# Mutating a nanobody against a Thetidibacter halocola tail fiber protein

The target was a tail fiber protein from Thetidibacter halocola, or possibly one domain of it.

Target sequence: MESYTGTIWLFGGNFCPVGTLPADGRTIAIQEYTALFSLFGTVYGGDGRTNFNLPNIPGPVDGTRYCVNFLGQYPSRS

The binder was a 122-residue nanobody, numbered here sequentially along its chain rather than by an antibody scheme.

Starting sequence: DVQLVESGGGSVQAGGSLRLSCAASGRTDSINQFAWFRQAPGKEREFVVAIRWFSGMASYADSVKGRFTISVDNAKDTVYLQMNSLKPEDTAVYYCAAVVVIIRTGKIIEYWGLGTQVTVSS

The two are predicted to dock like this:
Amino acid sequence: MESYTGTIWLFGGNFCPVGTLPADGRTIAIQEYTALFSLFGTVYGGDGRTNFNLPNIPGPVDGTRYCVNFLGQYPSRS
Amino acid sequence: DVQLVESGGGSVQAGGSLRLSCAASGRTDSINQFAWFRQAPGKEREFVVAIRWFSGMASYADSVKGRFTISVDNAKDTVYLQMNSLKPEDTAVYYCAAVVVIIRTGKIIEYWGLGTQVTVSS
Repeated sequence: MESYTGTIWLFGGNFCPVGTLPADGRTIAIQEYTALFSLFGTVYGGDGRTNFNLPNIPGPVDGTRYCVNFLGQYPSRS
Repeated sequence: DVQLVESGGGSVQAGGSLRLSCAASGRTDSINQFAWFRQAPGKEREFVVAIRWFSGMASYADSVKGRFTISVDNAKDTVYLQMNSLKPEDTAVYYCAAVVVIIRTGKIIEYWGLGTQVTVSS
């Protein structure tokens, strides 16, 4: 499902659309992004107590970027 | 692995149209998005459009909005680029790309075609 939290999408702009964050390795707050934290943990860094990092995935060419979806359905185990 | 083969390139006069195709084969069930890029002589490769494989949601570079339309045929694992109102500035080699995301690691694999030439003369 393309609307699941944690999905990563190529975008052809200098920003990420509403509901997504740039996959640029930034540090973000666990309290604000708890669903992402449950999926990523500290695999990409962070202290795991108040913060964690997003992956750092450069776009294939200048003027593009990858964006991480933080809205939508949390992936379920069946 | 994924293999991508572009077709439909050629020469056309300004104001004309071309339709590019990109046929995917191999492990196509893992493809997240398709995209078209282009590279004009002496320039860096640039983004044209990307489309999400299942929803068909697309985002276009400003320079092609309203003139180019991307579409997918999931049954044939094929992506199309309809290029209308072509300008000499659209002259380039057009590359199809497929993006695979490895979900737990966040790793990205980008597959590229060999490209198809589009030439727009005044």

The site on the target combined strand residues, including I8, W9, L10, F11 and Y66, with loops bearing Y44, I57, P60 and V61. The starting nanobody met this largely hydrophobic surface with all three CDRs and its framework. Nothing was tested at the bench, so every structure and effect on binding is a prediction. Each round mutated the best design so far, the baseline.

## Round 1: R52E and R104K

Carrying R52E in CDR2 and R104K in CDR3, the binder was predicted to bind less well than the starting design. E52 kept the arginine's contact with target W9 and, along with binder M57, reached target Y74. K104 grazed target V43, where the arginine had grazed L39 and Y44. The charge reversal beside W9 may have been unfavorable, but the contacts did not explain the loss.

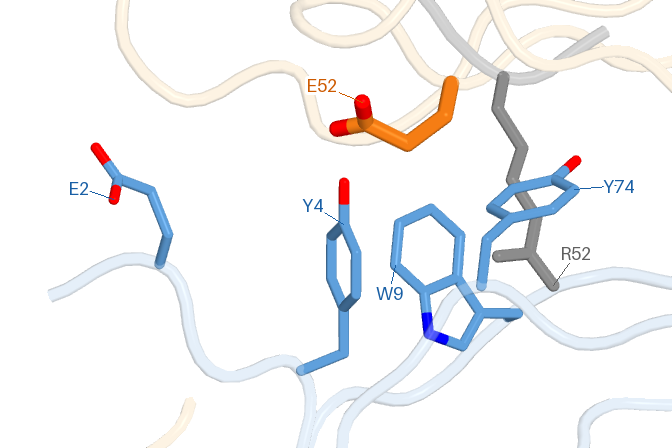
R52E near target E2, Y4, W9 and Y74, with the old side chain in gray, the new one in orange and target residues in blue. The close-ups each come from a single predicted structure, whose polar contacts are dashed; the text counts only contacts that most of the models share.

## Round 2: I103Y and G106F

On this prediction, I103Y and G106F in CDR3 made binding stronger, and the pair entered the baseline. I103 had made no consistent contact, whereas Y103 lay against target T7 and I8 and hydrogen-bonded to the I8 backbone. Tyrosine plausibly suited this strand by offering both a ring and a hydroxyl. F106 traded the glycine's backbone hydrogen bond to target Y44 for hydrophobic contact with I8 and F40.

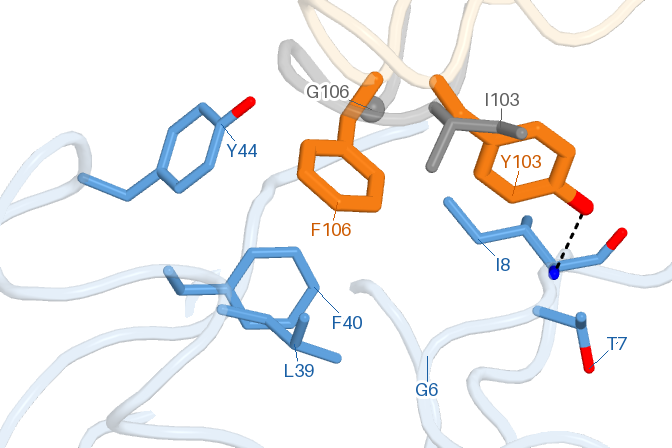
G106F and I103Y with target T7, I8, F40 and Y44.

## Round 3: V99I and V101I

According to the prediction, the variant with V99I and V101I in CDR3 bound worse than the baseline. I99 kept target Y66 and added L10, while I101 stayed against target I8. In CDR1, however, binder N32 lost its contact with target W9 and its hydrogen bond to the I8 backbone. The extra bulk may have disturbed the neighboring loop.

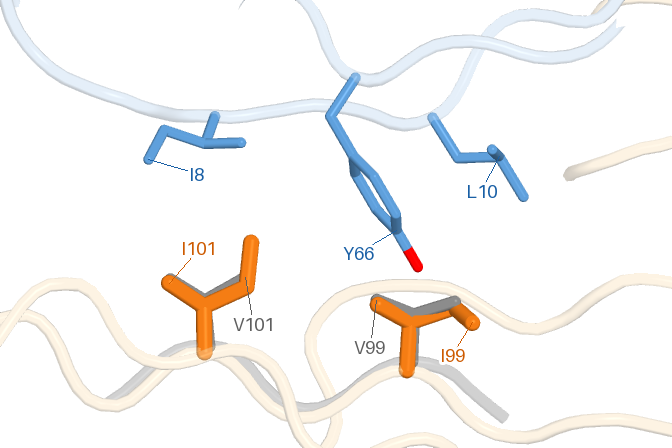
V99I and V101I with target I8, L10 and Y66.

## Round 4: F54I and V99I

Computed against the baseline, F54I in CDR2 with V99I left binding about level, and neither was kept. Position 54 lost its backbone hydrogen bond to target E2, and I99 again added target L10 to Y66. Unless these effects cancelled, V99I was tolerated, which made V101I the likelier cause of the previous round's loss.

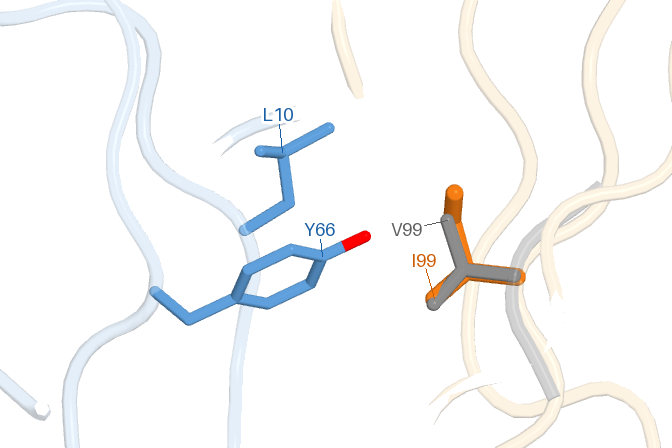
V99I with target L10 and Y66.

## Round 5: V101I and E110D

With V101I and E110D in CDR3, predicted engagement with the target fell far below the baseline. D110 still hydrogen-bonded to target Y66 but, being a methylene shorter, no longer rested against P60. I101 remained on target I8, and binder N32 lost the same contacts as in round 3. Both mutations may have contributed.

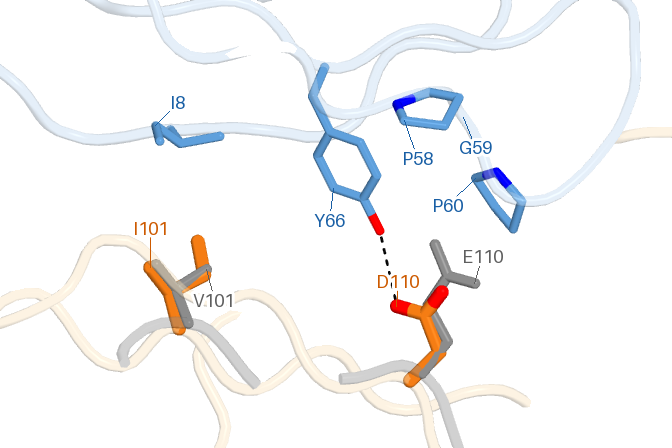
E110D and V101I with target I8, P60 and Y66.

## Round 6: S55D, F106G and I108A

For predicted binding, S55D in CDR2 with F106G and I108A in CDR3 was beneficial, and this became the baseline. D55 gave up the serine's hydrogen bonds to target E2 and only brushed S3. The restored G106 left target I8 and F40, and A108 kept Y66 but released I57. Binder W112 also left target P60.

The backbone hydrogen bond to target Y44 passed from binder T105 to Y103. Smaller side chains may have let CDR3 settle differently, though the many lost contacts made the gain hard to explain.

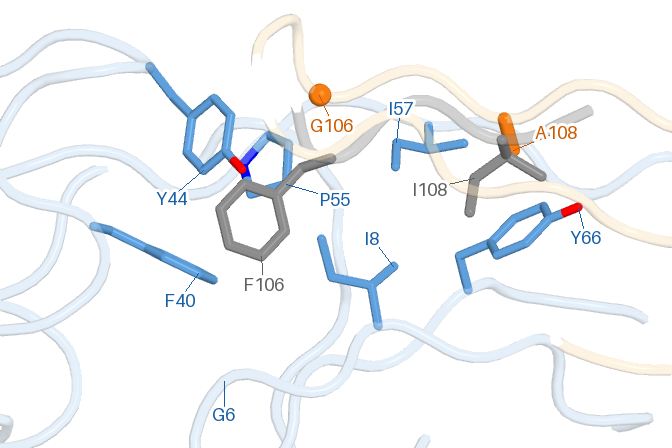
F106G and I108A with target I8, F40, Y44, I57 and Y66.

## Round 7: K107R and E110D

Carrying K107R and E110D in CDR3, the binder was severely impaired in predicted binding relative to the baseline. R107, like the lysine, only skimmed target I57. D110 lost the hydrogen bond to target Y66 and was left at the fringe of both Y66 and P60. The same charge with a shorter reach was apparently not enough.

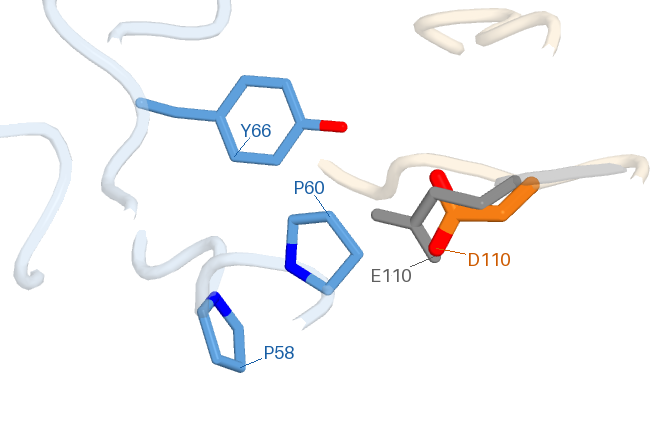
E110D with target P58, P60 and Y66.

## Round 8: N32S, R52N and A108I

On this prediction, N32S in CDR1, R52N in CDR2 and A108I in CDR3 made binding much weaker than the baseline's. N32 had by now drifted out of regular contact, and S32 just grazed target W9. N52 kept W9 but lost the arginine's hydrogen bond to target S3. I108 regained target I57, while binder G106 and W112 recovered their contacts with target Y44 and P60. These recoveries did not rescue the design, and no single cause stood out.

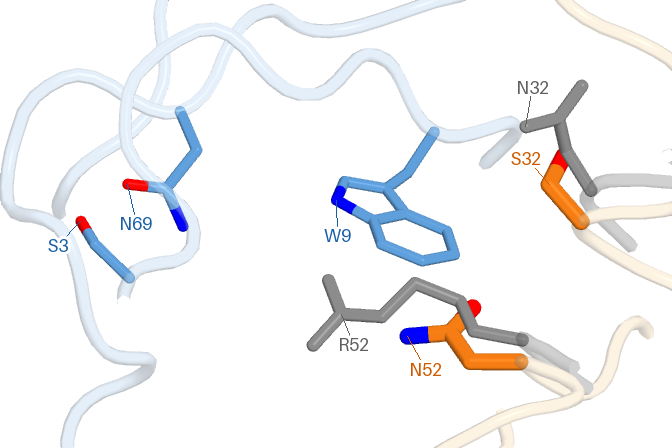
R52N and N32S with target S3, W9 and N69.

## Round 9: G106L and E110S

According to the prediction, the variant with G106L and E110S in CDR3 bound far worse than the baseline. It could not be placed reliably on the target, so its contacts were unreadable. Serine was probably too short to replace the glutamate at target P60 and Y66, and leucine may have altered the loop near target Y44 and P55.

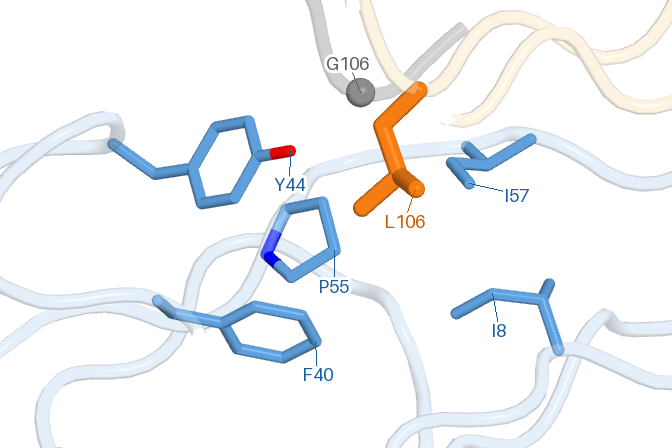
G106L with target I8, F40, Y44, P55 and I57.

## Round 10: F54Y, Y103F and G106N

Computed against the baseline, F54Y in CDR2 with Y103F and G106N in CDR3 was strongly negative for binding. Y54 came lightly up to target E2 and S3, and N106 settled against target Y44 and P55. F103, though, lost all the tyrosine's steady contacts with target I8 and Y44. The hydroxyl may have been what held the ring in place, although it was not removed in isolation.

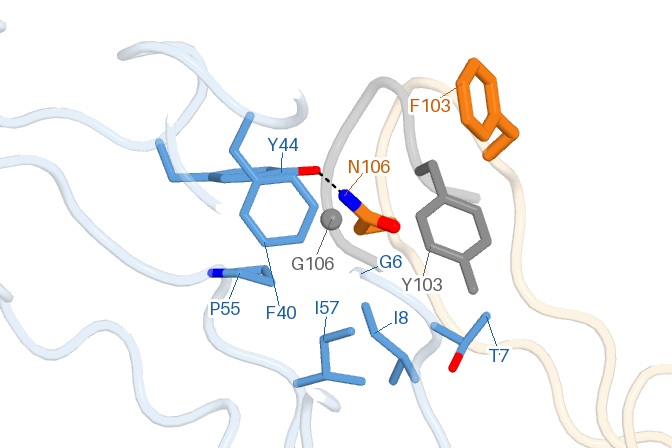
G106N and Y103F with target T7, I8, Y44 and P55.

## Round 11: V101T and E110M

With V101T and E110M in CDR3, predicted engagement dropped sharply from the baseline. M110 kept target P60 but lost the hydrogen bond to Y66, and the binder shifted on the site. T101 now contacted target T7 and I8 and hydrogen-bonded to the I8 backbone, while binder Y103 lost I8 and V99 lost Y66. New contacts from binder F37, F54 and M57 did not compensate. Length without a carboxylate seemed insufficient at 110, though T101 may also have displaced Y103.

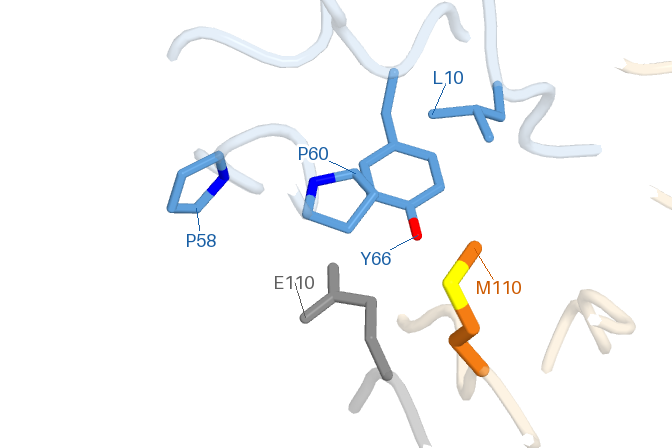
E110M with target L10, P58, P60 and Y66.

## Round 12: Q33L and A108F

For predicted binding, Q33L in CDR1 with A108F in CDR3 was very harmful relative to the baseline. No dependable binding position emerged. Q33 had lain against target W9 and L10 and hydrogen-bonded to the L10 backbone, a bond that a leucine side chain cannot make. Phenylalanine may also have crowded target Y66, where the alanine had sat.

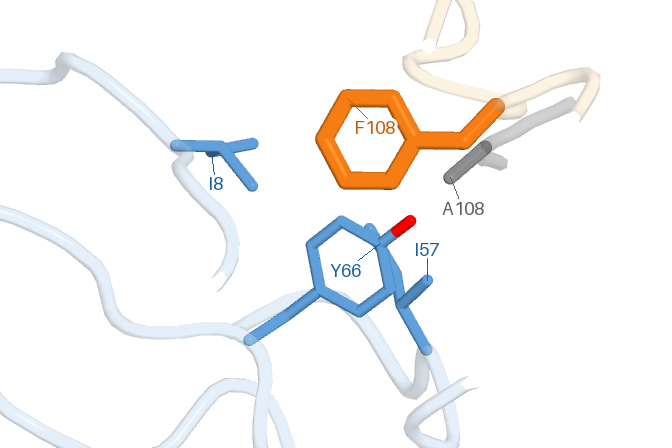
A108F laid onto the earlier design's pose, with target I8, I57 and Y66.

## Round 13: R52Q and W53L

Carrying R52Q and W53L in CDR2, the binder improved in predicted binding and became the baseline. Q52 lost the hydrogen bond to target S3 and only lightly met T7 and W9. Neither W53 nor L53 held a steady contact. Elsewhere, binder F37 exchanged target P60 for L10, and binder M57 reached target M1. The benefit may have been indirect, with a less bulky CDR2 letting its neighbors seat better.

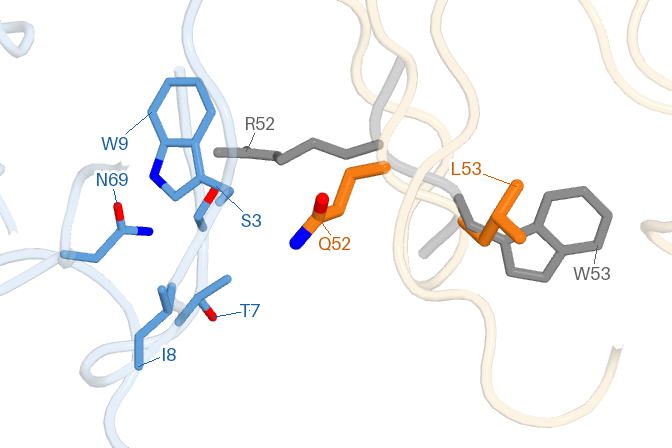
R52Q and W53L with target S3, T7 and W9.

## Round 14: Y103L and K107M

On this prediction, Y103L and K107M in CDR3 left binding much weaker than the baseline's. L103 kept the contact with target I8 and the backbone hydrogen bond to Y44, but not the tyrosine's bond to the I8 backbone. M107 stayed marginal at target I57, and binder M57 lost target M1. Hydrophobic contact alone appeared inadequate at 103.

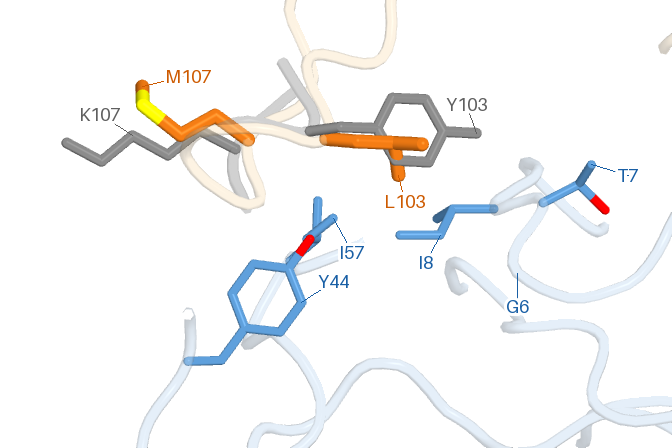
Y103L and K107M with target I8, Y44 and I57.

## Round 15: D55L and K107H

According to the prediction, the variant with D55L in CDR2 and K107H in CDR3 bound worse than the baseline. L55 lay against target S3, where the aspartate had only skirted E2 and S3. H107 was as peripheral to target I57 as the lysine. Leucine may have been a poor match for this polar stretch, but no lost interaction accounted for the result.

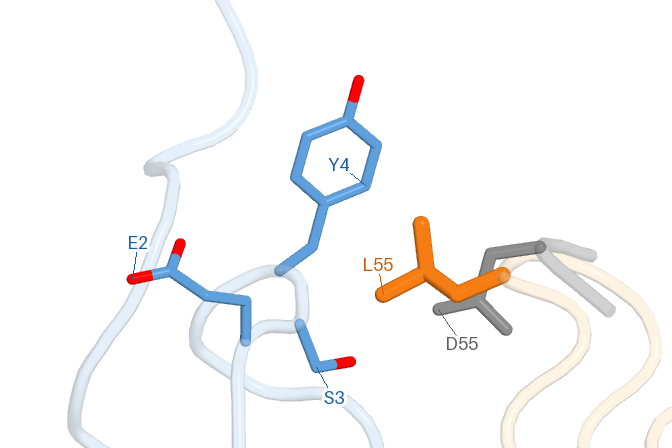
D55L with target E2, S3 and Y4.

## Round 16: D55T and Y103W

Computed against the baseline, D55T in CDR2 with Y103W in CDR3 was heavily unfavorable for binding. T55 met target M1 and S3, and binder M57 gained target F11, while binder F37 lost L10. W103 kept the backbone hydrogen bond to target Y44 but lay against F40, abandoning I8. The larger ring apparently could not reproduce the tyrosine's hold on the strand.

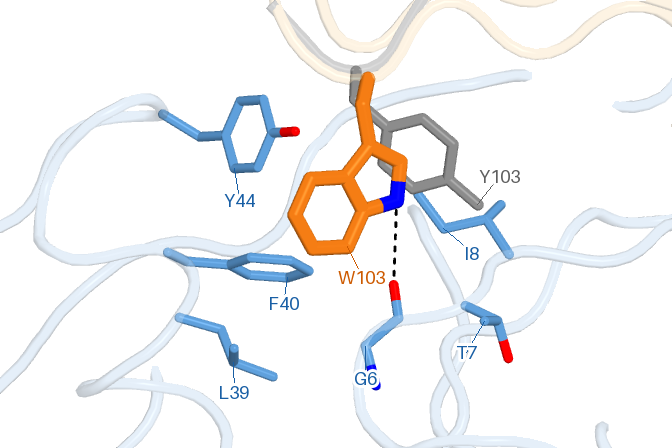
Y103W with target I8, F40 and Y44.

## Round 17: A50F and G106H

With A50F in CDR2 and G106H in CDR3, predicted engagement fell well below the baseline, a large loss. F50 reached target W9 and F11, where the alanine had only grazed L10. H106 contacted target I8, F40, Y44 and P55 and hydrogen-bonded to Y44. Meanwhile binder F37 lost target L10, binder S59 lost F11, and the backbone bond to Y44 moved from binder Y103 back to T105. The new rings seemed to gain contacts at their neighbors' expense.

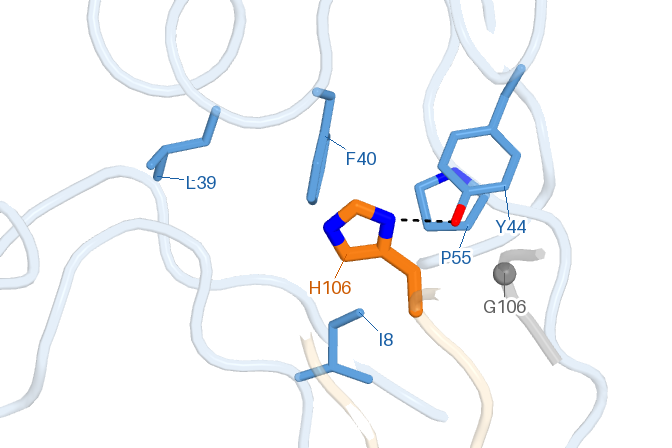
G106H with target I8, F40, Y44 and P55.

## What this target wants from a binder

The best design came from round 13 and carried R52Q, W53L, S55D, I103Y and I108A. It was predicted to bind far better than the start, with a confidently modelled interface.

Final sequence: DVQLVESGGGSVQAGGSLRLSCAASGRTDSINQFAWFRQAPGKEREFVVAIQLFDGMASYADSVKGRFTISVDNAKDTVYLQMNSLKPEDTAVYYCAAVVVIYRTGKAIEYWGLGTQVTVSS

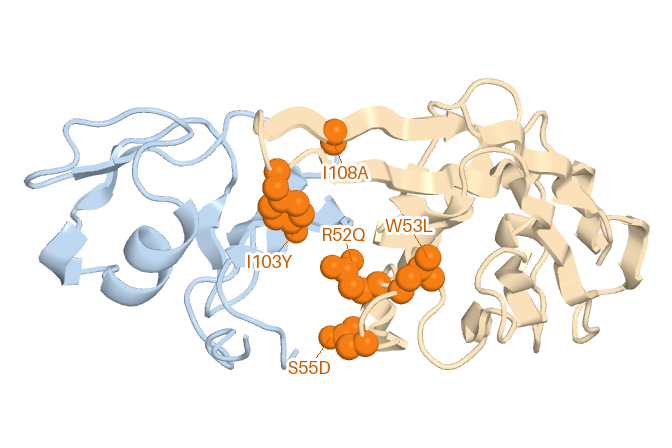
The final complex, with the target in pale blue, the binder in pale orange and side chains that differ from the start as orange spheres.

The predictions favored side chains that combined nonpolar contact with a well-placed hydrogen bond. Binder Y103 did this at target I8, E110 at target P60 and Y66, and Q33 at target W9 and L10. Every variant that replaced one of these fared far worse, although each carried other mutations too.

Around them, the favored design covered hydrophobic surface. Binder V99 and A108 met target Y66, and V101 met I8. Framework F37, R45 and F47 together covered target L10, G12, V61 and T64, while CDR2's F54, M57 and S59 met target Y4, M1 and F11. Glutamine at 52, leucine at 53 and aspartate at 55 were favored in combination, despite little direct contact.

The predictions argued against shortening or neutralizing binder E110, removing the hydroxyl of Y103 and enlarging V101. Once positions 106 and 108 were glycine and alanine, every variant that enlarged either lost ground, even though larger residues had served there earlier. Above all, they argued against adding contacts at the cost of the hydrogen bonds to target I8, L10 and Y66.